Shaping a nanobody to fit a nuclear transport factor 2 family protein

A surface that mixes oily side chains, charged groups and exposed backbone is a tricky thing to bind. Covering its nonpolar parts is favorable, but every polar group stripped of water needs a new partner. That is the problem posed by this site on a nuclear transport factor 2 family protein, and the binder facing it is a nanobody. All structures and outcomes here are computed predictions, and none comes from an assay.

Target sequence: MTAQATDRDAILRVAQDYVEGMLFADESRLRSAFHPQCRIIGHFRGELEWLSLDDFVGALLDAGPALAEGGTPVWDVQALDITGDAASLKVVDDYAEMRFTDYLSLLKIGGRWSIINKLYYLHD

Starting nanobody: QLQLVESGGGLVQPGGSLRLSCEASGSTSGIFKMAWYRQAPGKQRELVAWINGYGDADYADSVKGRFTISRDNAKNTVYLQMNSLRPEDTAIYYCAAYEREPGGADIHWGKGTPVTVSS

The two are predicted to dock like this:
């Protein structure tokens, strides 16, 4: 077993907290997945977004859950590349009847992985 | 522009039933979730039930087992079947639609339909 296998499991748990935090409007899980200084960046319906974590979390909490209790989150890991304390994770996920490809940058700080950047593409 | 029109409210005796309807019209393509809220006199507006485009639904504890939210997939219409009505269900019932927009969602409100449960 390599240190990278342990890091892979930790990163996937962070991704799960992000996806499920978003779907269930769970602030605690969202903030546990993201670094406080992260940015959420992409184009939504032709408009550039460049959000702080607080704006992203606030918008999700205002919308409330997009998936009912007991519902099955739909997401899939496309690629994960880990080098030392840095990682790049590509995920396809469904939120609010929309499909996103997320490019997540992660950093290990003090033994803990966090998403430091979300770059997304909204599929048609 | 998105418009929400509620109907089906009225006066009903305790133990009776009503079916509320909410039709969304105009720019509806961005709606991903629809909901019913209610507001009794002197009370805060509270969520009653919501339904997403896949038919997943959830309910306030106070109405579970008595109320059913449903959606007509051929129309942008959502229904609230209210059974075993009680005086405490008396309120103005509001339809809400959640529209996707940059940075999250916007909530659109109907004008409400009054429901009175009384003998």
């Amino acid at each position: 077993m390599t240190a990278q296998a342990t890091d892979r499991d930790a990163i996937l748990r962070v991704a799960q907290d992000y996806v499920e935090g978003m779907l269930f409007a769970d602030e605690s899980r969202l903030r546990s997945a993201f670094h406080p200084q992260c940015r959420i960046i992409g184009h939504f319906r032709g408009e550039l977004e460049w959000l702080s974590l607080d704006d992203f979390v606030g918008a999700l909490l205002d919308a409330g859950p997009a998936l009912a209790e007991g519902g099955t989150p739909v997401w899939d890991v496309q690629a994960l590349d880990i080098t030392g304390d840095a990682a790049s994770l590509k995920v396809v996920d469904d939120y609010a009847e929309m499909r996103f490809t997320d490019y997540l940058s992660l950093l290990k700080i003090g033994g803990r992985w966090s998403i430091i950047n979300k770059l997304y593409y909204l599929h048609d | 522009q998105l418009q929400l029109v509620e109907s089906g409210g009225g006066l009903v005796q305790p133990g009776g039933s009503l079916r509320l309807s909410c039709e969304a019209s105009g720019s509806t393509s961005g709606i991903f979730k629809m909901a019913w809220y209610r507001q009794a006199p002197g009370k805060q507006r509270e969520l009653v039930a919501w339904i997403n485009g896949y038919g997943d639904a959830d309910y306030a504890d106070s109405v579970k087992g008595r109320f059913t939210i449903s959606r007509d997939n051929a129309k942008n219409t959502v229904y609230l079947q209210m059974n075993s009505l009680r005086p405490e269900d008396t309120a103005i019932y509001y339809c809400a639609a959640y529209e996707r927009e940059p940075g999250g969602a916007d909530i659109h409100w109907g004008k409400g339909t009054p429901v009175t449960v009384s003998s």

Residues are numbered sequentially along each chain, not by an antibody scheme. In each round, a script mutates the best design so far, the incumbent, within its binding loops CDR1, CDR2 and CDR3. The starting nanobody cannot be placed reliably on the target, so its residues have no known contacts.

Round 1. Asp58Ile trades a negative charge in the nanobody's CDR2 for a branched hydrocarbon. The mutation is predicted to weaken binding, and the starting design remains the incumbent. Neither version settles convincingly on the target, so no contact explains the difference.

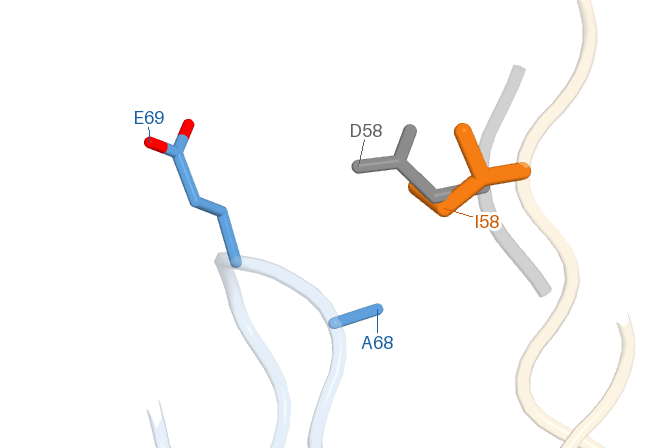
Asp58Ile is shown with target Ala68 and Glu69, with the old side chain in gray, the new one in orange and target residues in blue. Dashes in these pictures mark polar contacts in a single prediction; the discussion ignores those that don't recur across predictions.

Round 2. Phe32Tyr adds a hydroxyl to a CDR1 ring, while Tyr98Val replaces a CDR3 ring with a small branched side chain. The pair is inferior by the score and is dropped. Placement is still uncertain, and the effects of the two mutations cannot be separated.

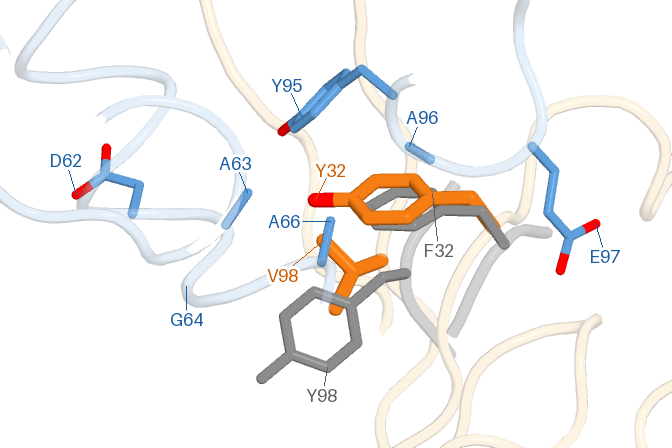
Phe32Tyr and Tyr98Val are shown with target Asp62, Ala63, Gly64, Ala66, Tyr95, Ala96 and Glu97.

Round 3. Tyr54Lys puts a flexible, positively charged chain in place of a CDR2 aromatic. By the model, this variant is less likely to bind, and Tyr54 stays. The ring may offer a useful flat surface, though without a dependable structure that is only a guess.

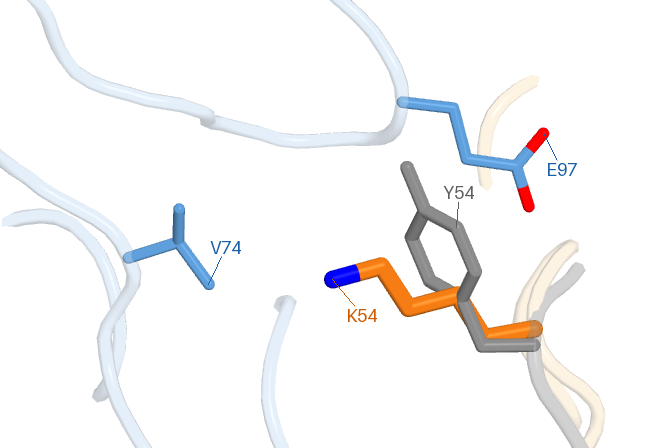
Tyr54Lys is shown with target Val74 and Glu97.

Round 4. Pro102Tyr removes proline's restraint on the CDR3 backbone and adds a large ring. The change is predicted to weaken binding and is discarded. No clear binding arrangement emerges to show why.

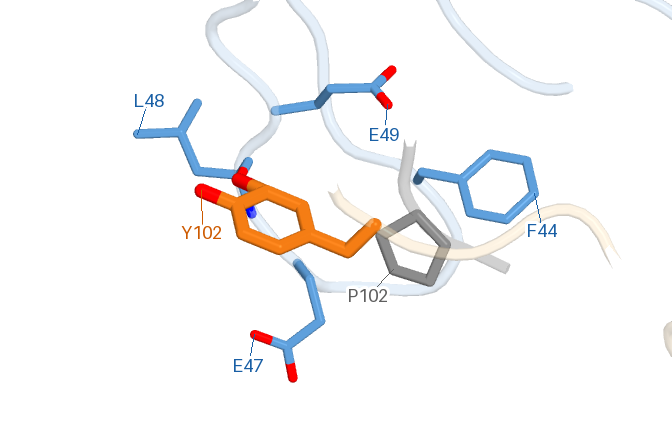
Pro102Tyr is shown with target Phe44, Glu47, Leu48 and Glu49.

Round 5. Tyr98Leu keeps hydrophobic bulk in CDR3 but gives up the ring and its hydroxyl. The variant is inferior to the incumbent by the score, and its position on the target is unresolved. Tyr98 stays, since neither design with an aliphatic residue here has helped.

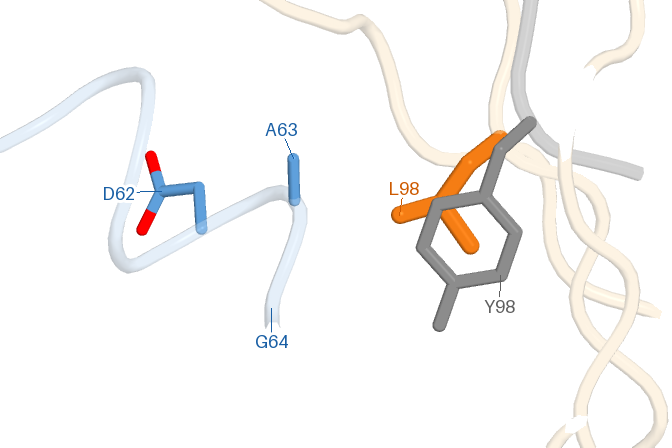
Tyr98Leu is shown with target Asp62, Ala63 and Gly64.

Round 6. Gly53Arg adds a long, positive side chain to CDR2, and Pro102Gln adds a polar amide to CDR3. Together they make the nanobody less likely to bind, by the model, and neither is kept. There are no trustworthy contacts to say which is responsible.

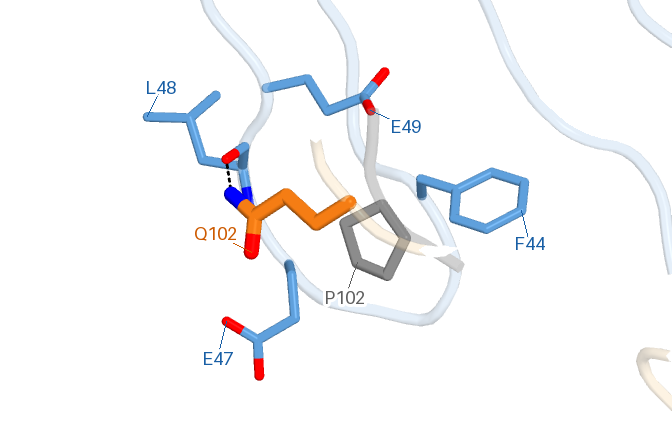
Pro102Gln is shown with target Phe44, Glu47, Leu48 and Glu49.

Round 7. Phe32Leu exchanges the flat CDR1 ring for a smaller nonpolar side chain. It is predicted to weaken binding, for reasons the uncertain structure leaves open. The starting design is still the incumbent.

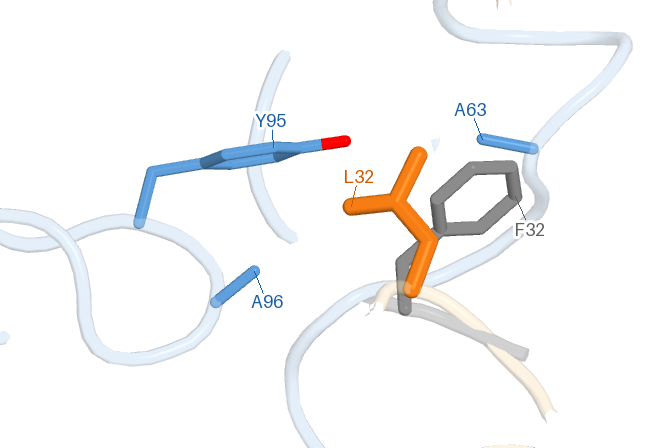
Phe32Leu is shown with target Ala63, Tyr95 and Ala96, with the old binder overlaid on the variant's pose.

Round 8. Pro102Ser and Gly103Phe alter neighboring CDR3 positions, introducing a small hydroxyl side chain and a large aromatic one. The pair is predicted to strengthen binding greatly and becomes the incumbent. The nanobody now has a credible pose, in which its Ser102 hydrogen bonds to target Glu49 and its Phe103 nestles among target Leu51, Phe56, Leu60, Phe100 and Tyr120. Burying a ring in this hydrophobic pocket is plausibly favorable, while serine may both satisfy a nearby charge and free the loop to reach in. Because the mutations arrive together, neither can take sole credit.

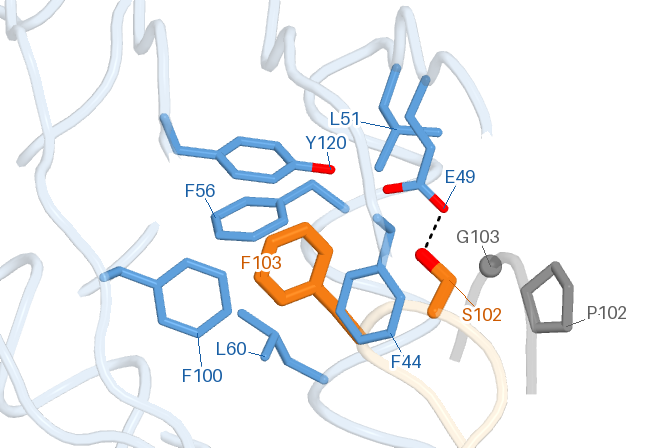
Pro102Ser and Gly103Phe are shown with target Phe44, Glu49, Leu51, Phe56, Leu60, Phe100 and Tyr120, with the old binder overlaid on the variant's pose.

Round 9. Tyr54Phe removes the hydroxyl from a CDR2 ring that rests against target Glu97. Alongside it, Gly104Asp adds an acid where CDR3 grazes target Ala59 and Ala63. The variant is far inferior by the score and is rejected. It no longer holds a defined pose. Aspartate may be crowded and poorly hydrated beside the alanines, but the missing hydroxyl could also matter.

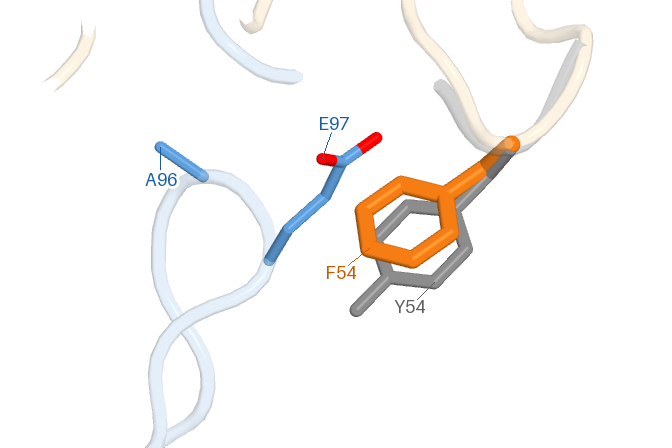
Tyr54Phe is shown with target Ala96 and Glu97, with the variant overlaid on the earlier pose.

Round 10. Asp56Glu lengthens by one carbon a CDR2 acid that only brushes target Ala66, Leu67 and Ala68. By the model, the result is more likely to bind, and it takes over as incumbent. Glu56 hydrogen bonds to the backbone of target Ala68, and since the charge is unchanged, extra reach is the likely benefit. Packing also appears elsewhere: nanobody Tyr54 meets target Leu67, Ser102 meets target Phe44, and Phe103 meets target Met22.

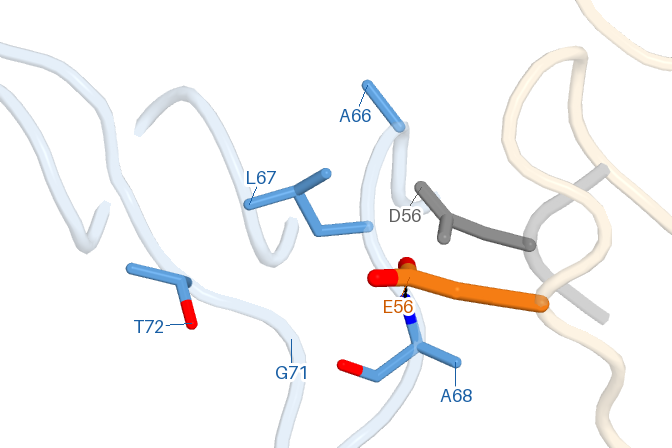
Asp56Glu is shown with target Ala66, Leu67, Ala68, Gly71 and Thr72.

Round 11. Phe103Ile substitutes a branched aliphatic chain for the CDR3 ring. In the incumbent, Phe103 lies against target Met22, Ile40, Phe56, Leu60, Phe100, Lys118 and Tyr120, and its backbone hydrogen bonds to target Tyr95. The mutation is predicted to weaken binding sharply and is not kept. The nanobody loses its reliable placement, which suggests that hydrophobicity alone is insufficient. Isoleucine is probably too short, and too bulky near the backbone, to fill the pocket.

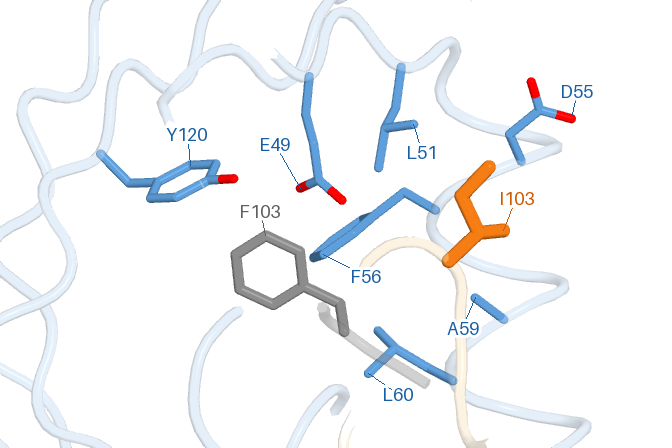
Phe103Ile is shown with target Glu49, Leu51, Asp55, Phe56, Ala59, Leu60 and Tyr120, with the variant overlaid on the earlier pose.

Round 12. Phe103Leu replaces the same pocket-filling ring with a chain that branches one carbon farther out than isoleucine. It is inferior to the incumbent by the score, though less severely, and Phe103 stays. Leu103 packs only against target Leu51. Its shape may be easier to accommodate than isoleucine's, but it apparently cannot reproduce the ring's broad contact.

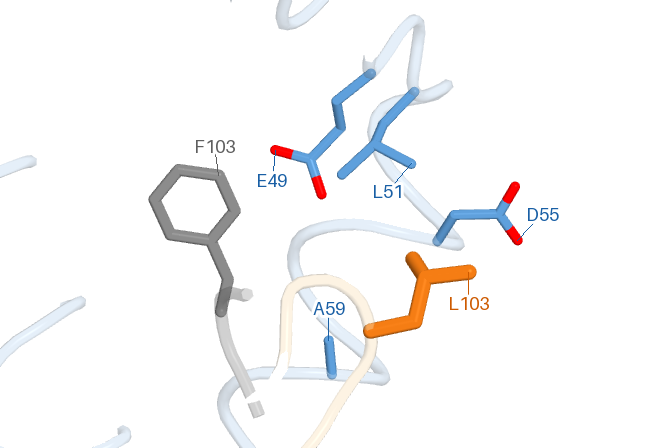
Phe103Leu is shown with target Glu49, Leu51, Asp55 and Ala59, with the old binder overlaid on the variant's pose.

Round 13. Glu56Gly removes the CDR2 side chain that hydrogen bonds to the backbone of target Ala68. The model finds this variant far less likely to bind, so Glu56 is retained. No convincing pose survives. The lost bond is probably only part of the reason, because the earlier design with aspartate held a pose without it. Glycine also removes the charge and may make the loop too flexible.

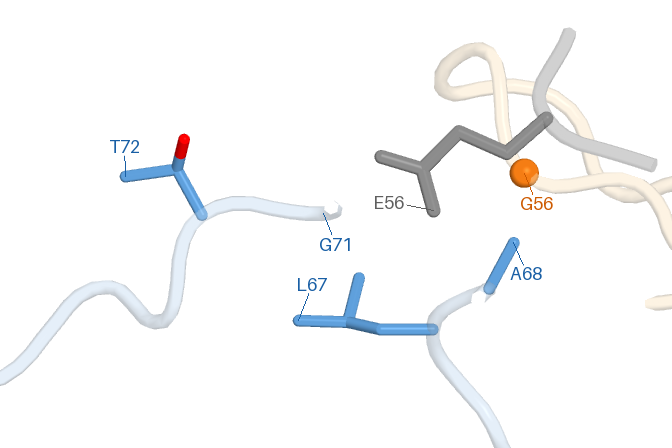
Glu56Gly is shown with target Leu67, Ala68, Gly71 and Thr72, with the variant overlaid on the earlier pose.

Round 14. Glu101Arg reverses the charge of a CDR3 residue in glancing contact with target Phe44. The variant is superior by the score and becomes the incumbent. Arg101 makes the same faint contact, so direct interactions do not explain the gain. A positive charge may simply suit a site with several acids, including target Glu49 and Glu97.

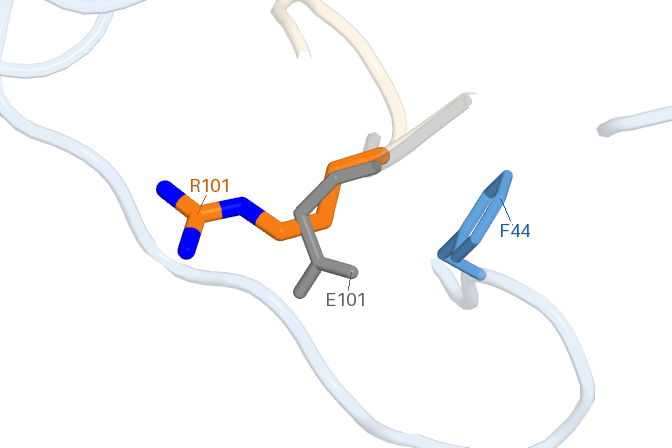
Glu101Arg is shown with target Phe44.

Round 15. Gly104Ala adds a methyl group where CDR3 skims target Ala59, Ala63 and Tyr95. This is predicted to weaken binding greatly, and the incumbent stands. The variant cannot be placed with confidence. The loop may need glycine's small size or its unusual backbone angles to seat the neighboring Phe103. Either would also fit round 9, where aspartate occupies this position.

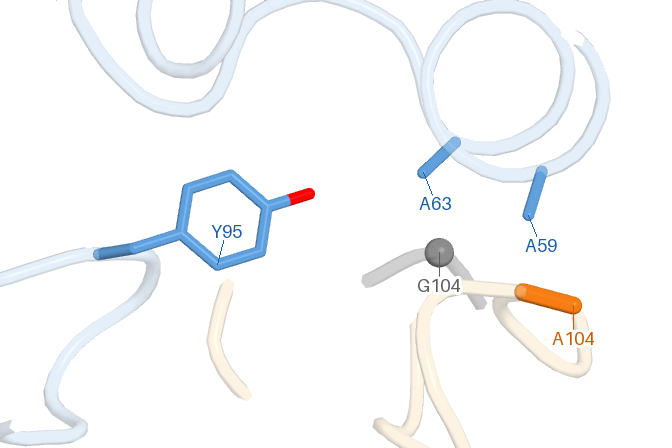
Gly104Ala is shown with target Ala59, Ala63 and Tyr95, with the variant overlaid on the earlier pose.

The best design overall is the incumbent from round 14, carrying Asp56Glu, Glu101Arg, Pro102Ser and Gly103Phe. By the model, it is far more likely to bind than the starting nanobody, although its interface is predicted with only moderate confidence.

Final nanobody: QLQLVESGGGLVQPGGSLRLSCEASGSTSGIFKMAWYRQAPGKQRELVAWINGYGEADYADSVKGRFTISRDNAKNTVYLQMNSLRPEDTAIYYCAAYERRSFGADIHWGKGTPVTVSS

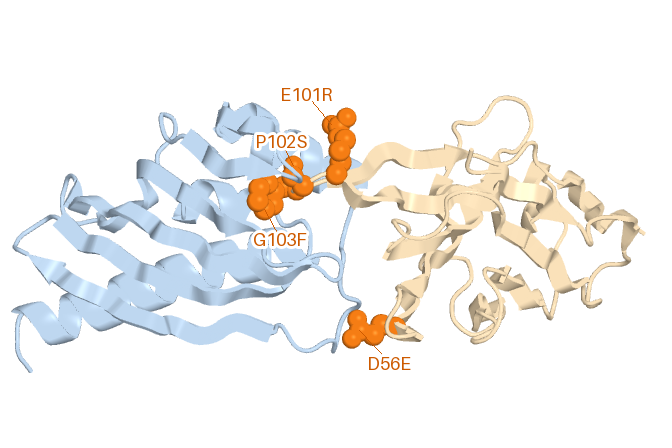
The whole final complex is shown with the target in pale blue, the nanobody in pale orange and the side chains that differ from the start as orange spheres.

What does this target want from a binder? The predictions favor an aromatic anchor at nanobody position 103, where phenylalanine fills the pocket around target Met22, Ile40, Phe56, Leu60, Phe100 and Tyr120. Beside it, they favor glycine at 104 and arginine over glutamate at 101. Serine at 102 supplies a hydrogen bond to target Glu49, though it is never tested alone. In CDR2, they favor glutamate at 56, long enough to reach the backbone of target Ala68.

Unchanged residues complete the modelled interface. The nanobody's aromatic Phe32, Trp50, Tyr54 and Tyr98 together cover target Ala63, Leu67, Ala68, Ala96 and Glu97, while its Lys33 and Asn52 hydrogen bond to target backbone at Ala63, Pro65 and Ala66. Nanobody Arg100 forms a salt bridge with target Glu97, despite sitting near the like charge of target Arg45.

The predictions argue against leucine or isoleucine at nanobody position 103, even a small side chain at 104, and glycine at 56. More tentatively, since those rounds lack a reliable pose, they also favor leaving the rings at 32, 54 and 98 as they are.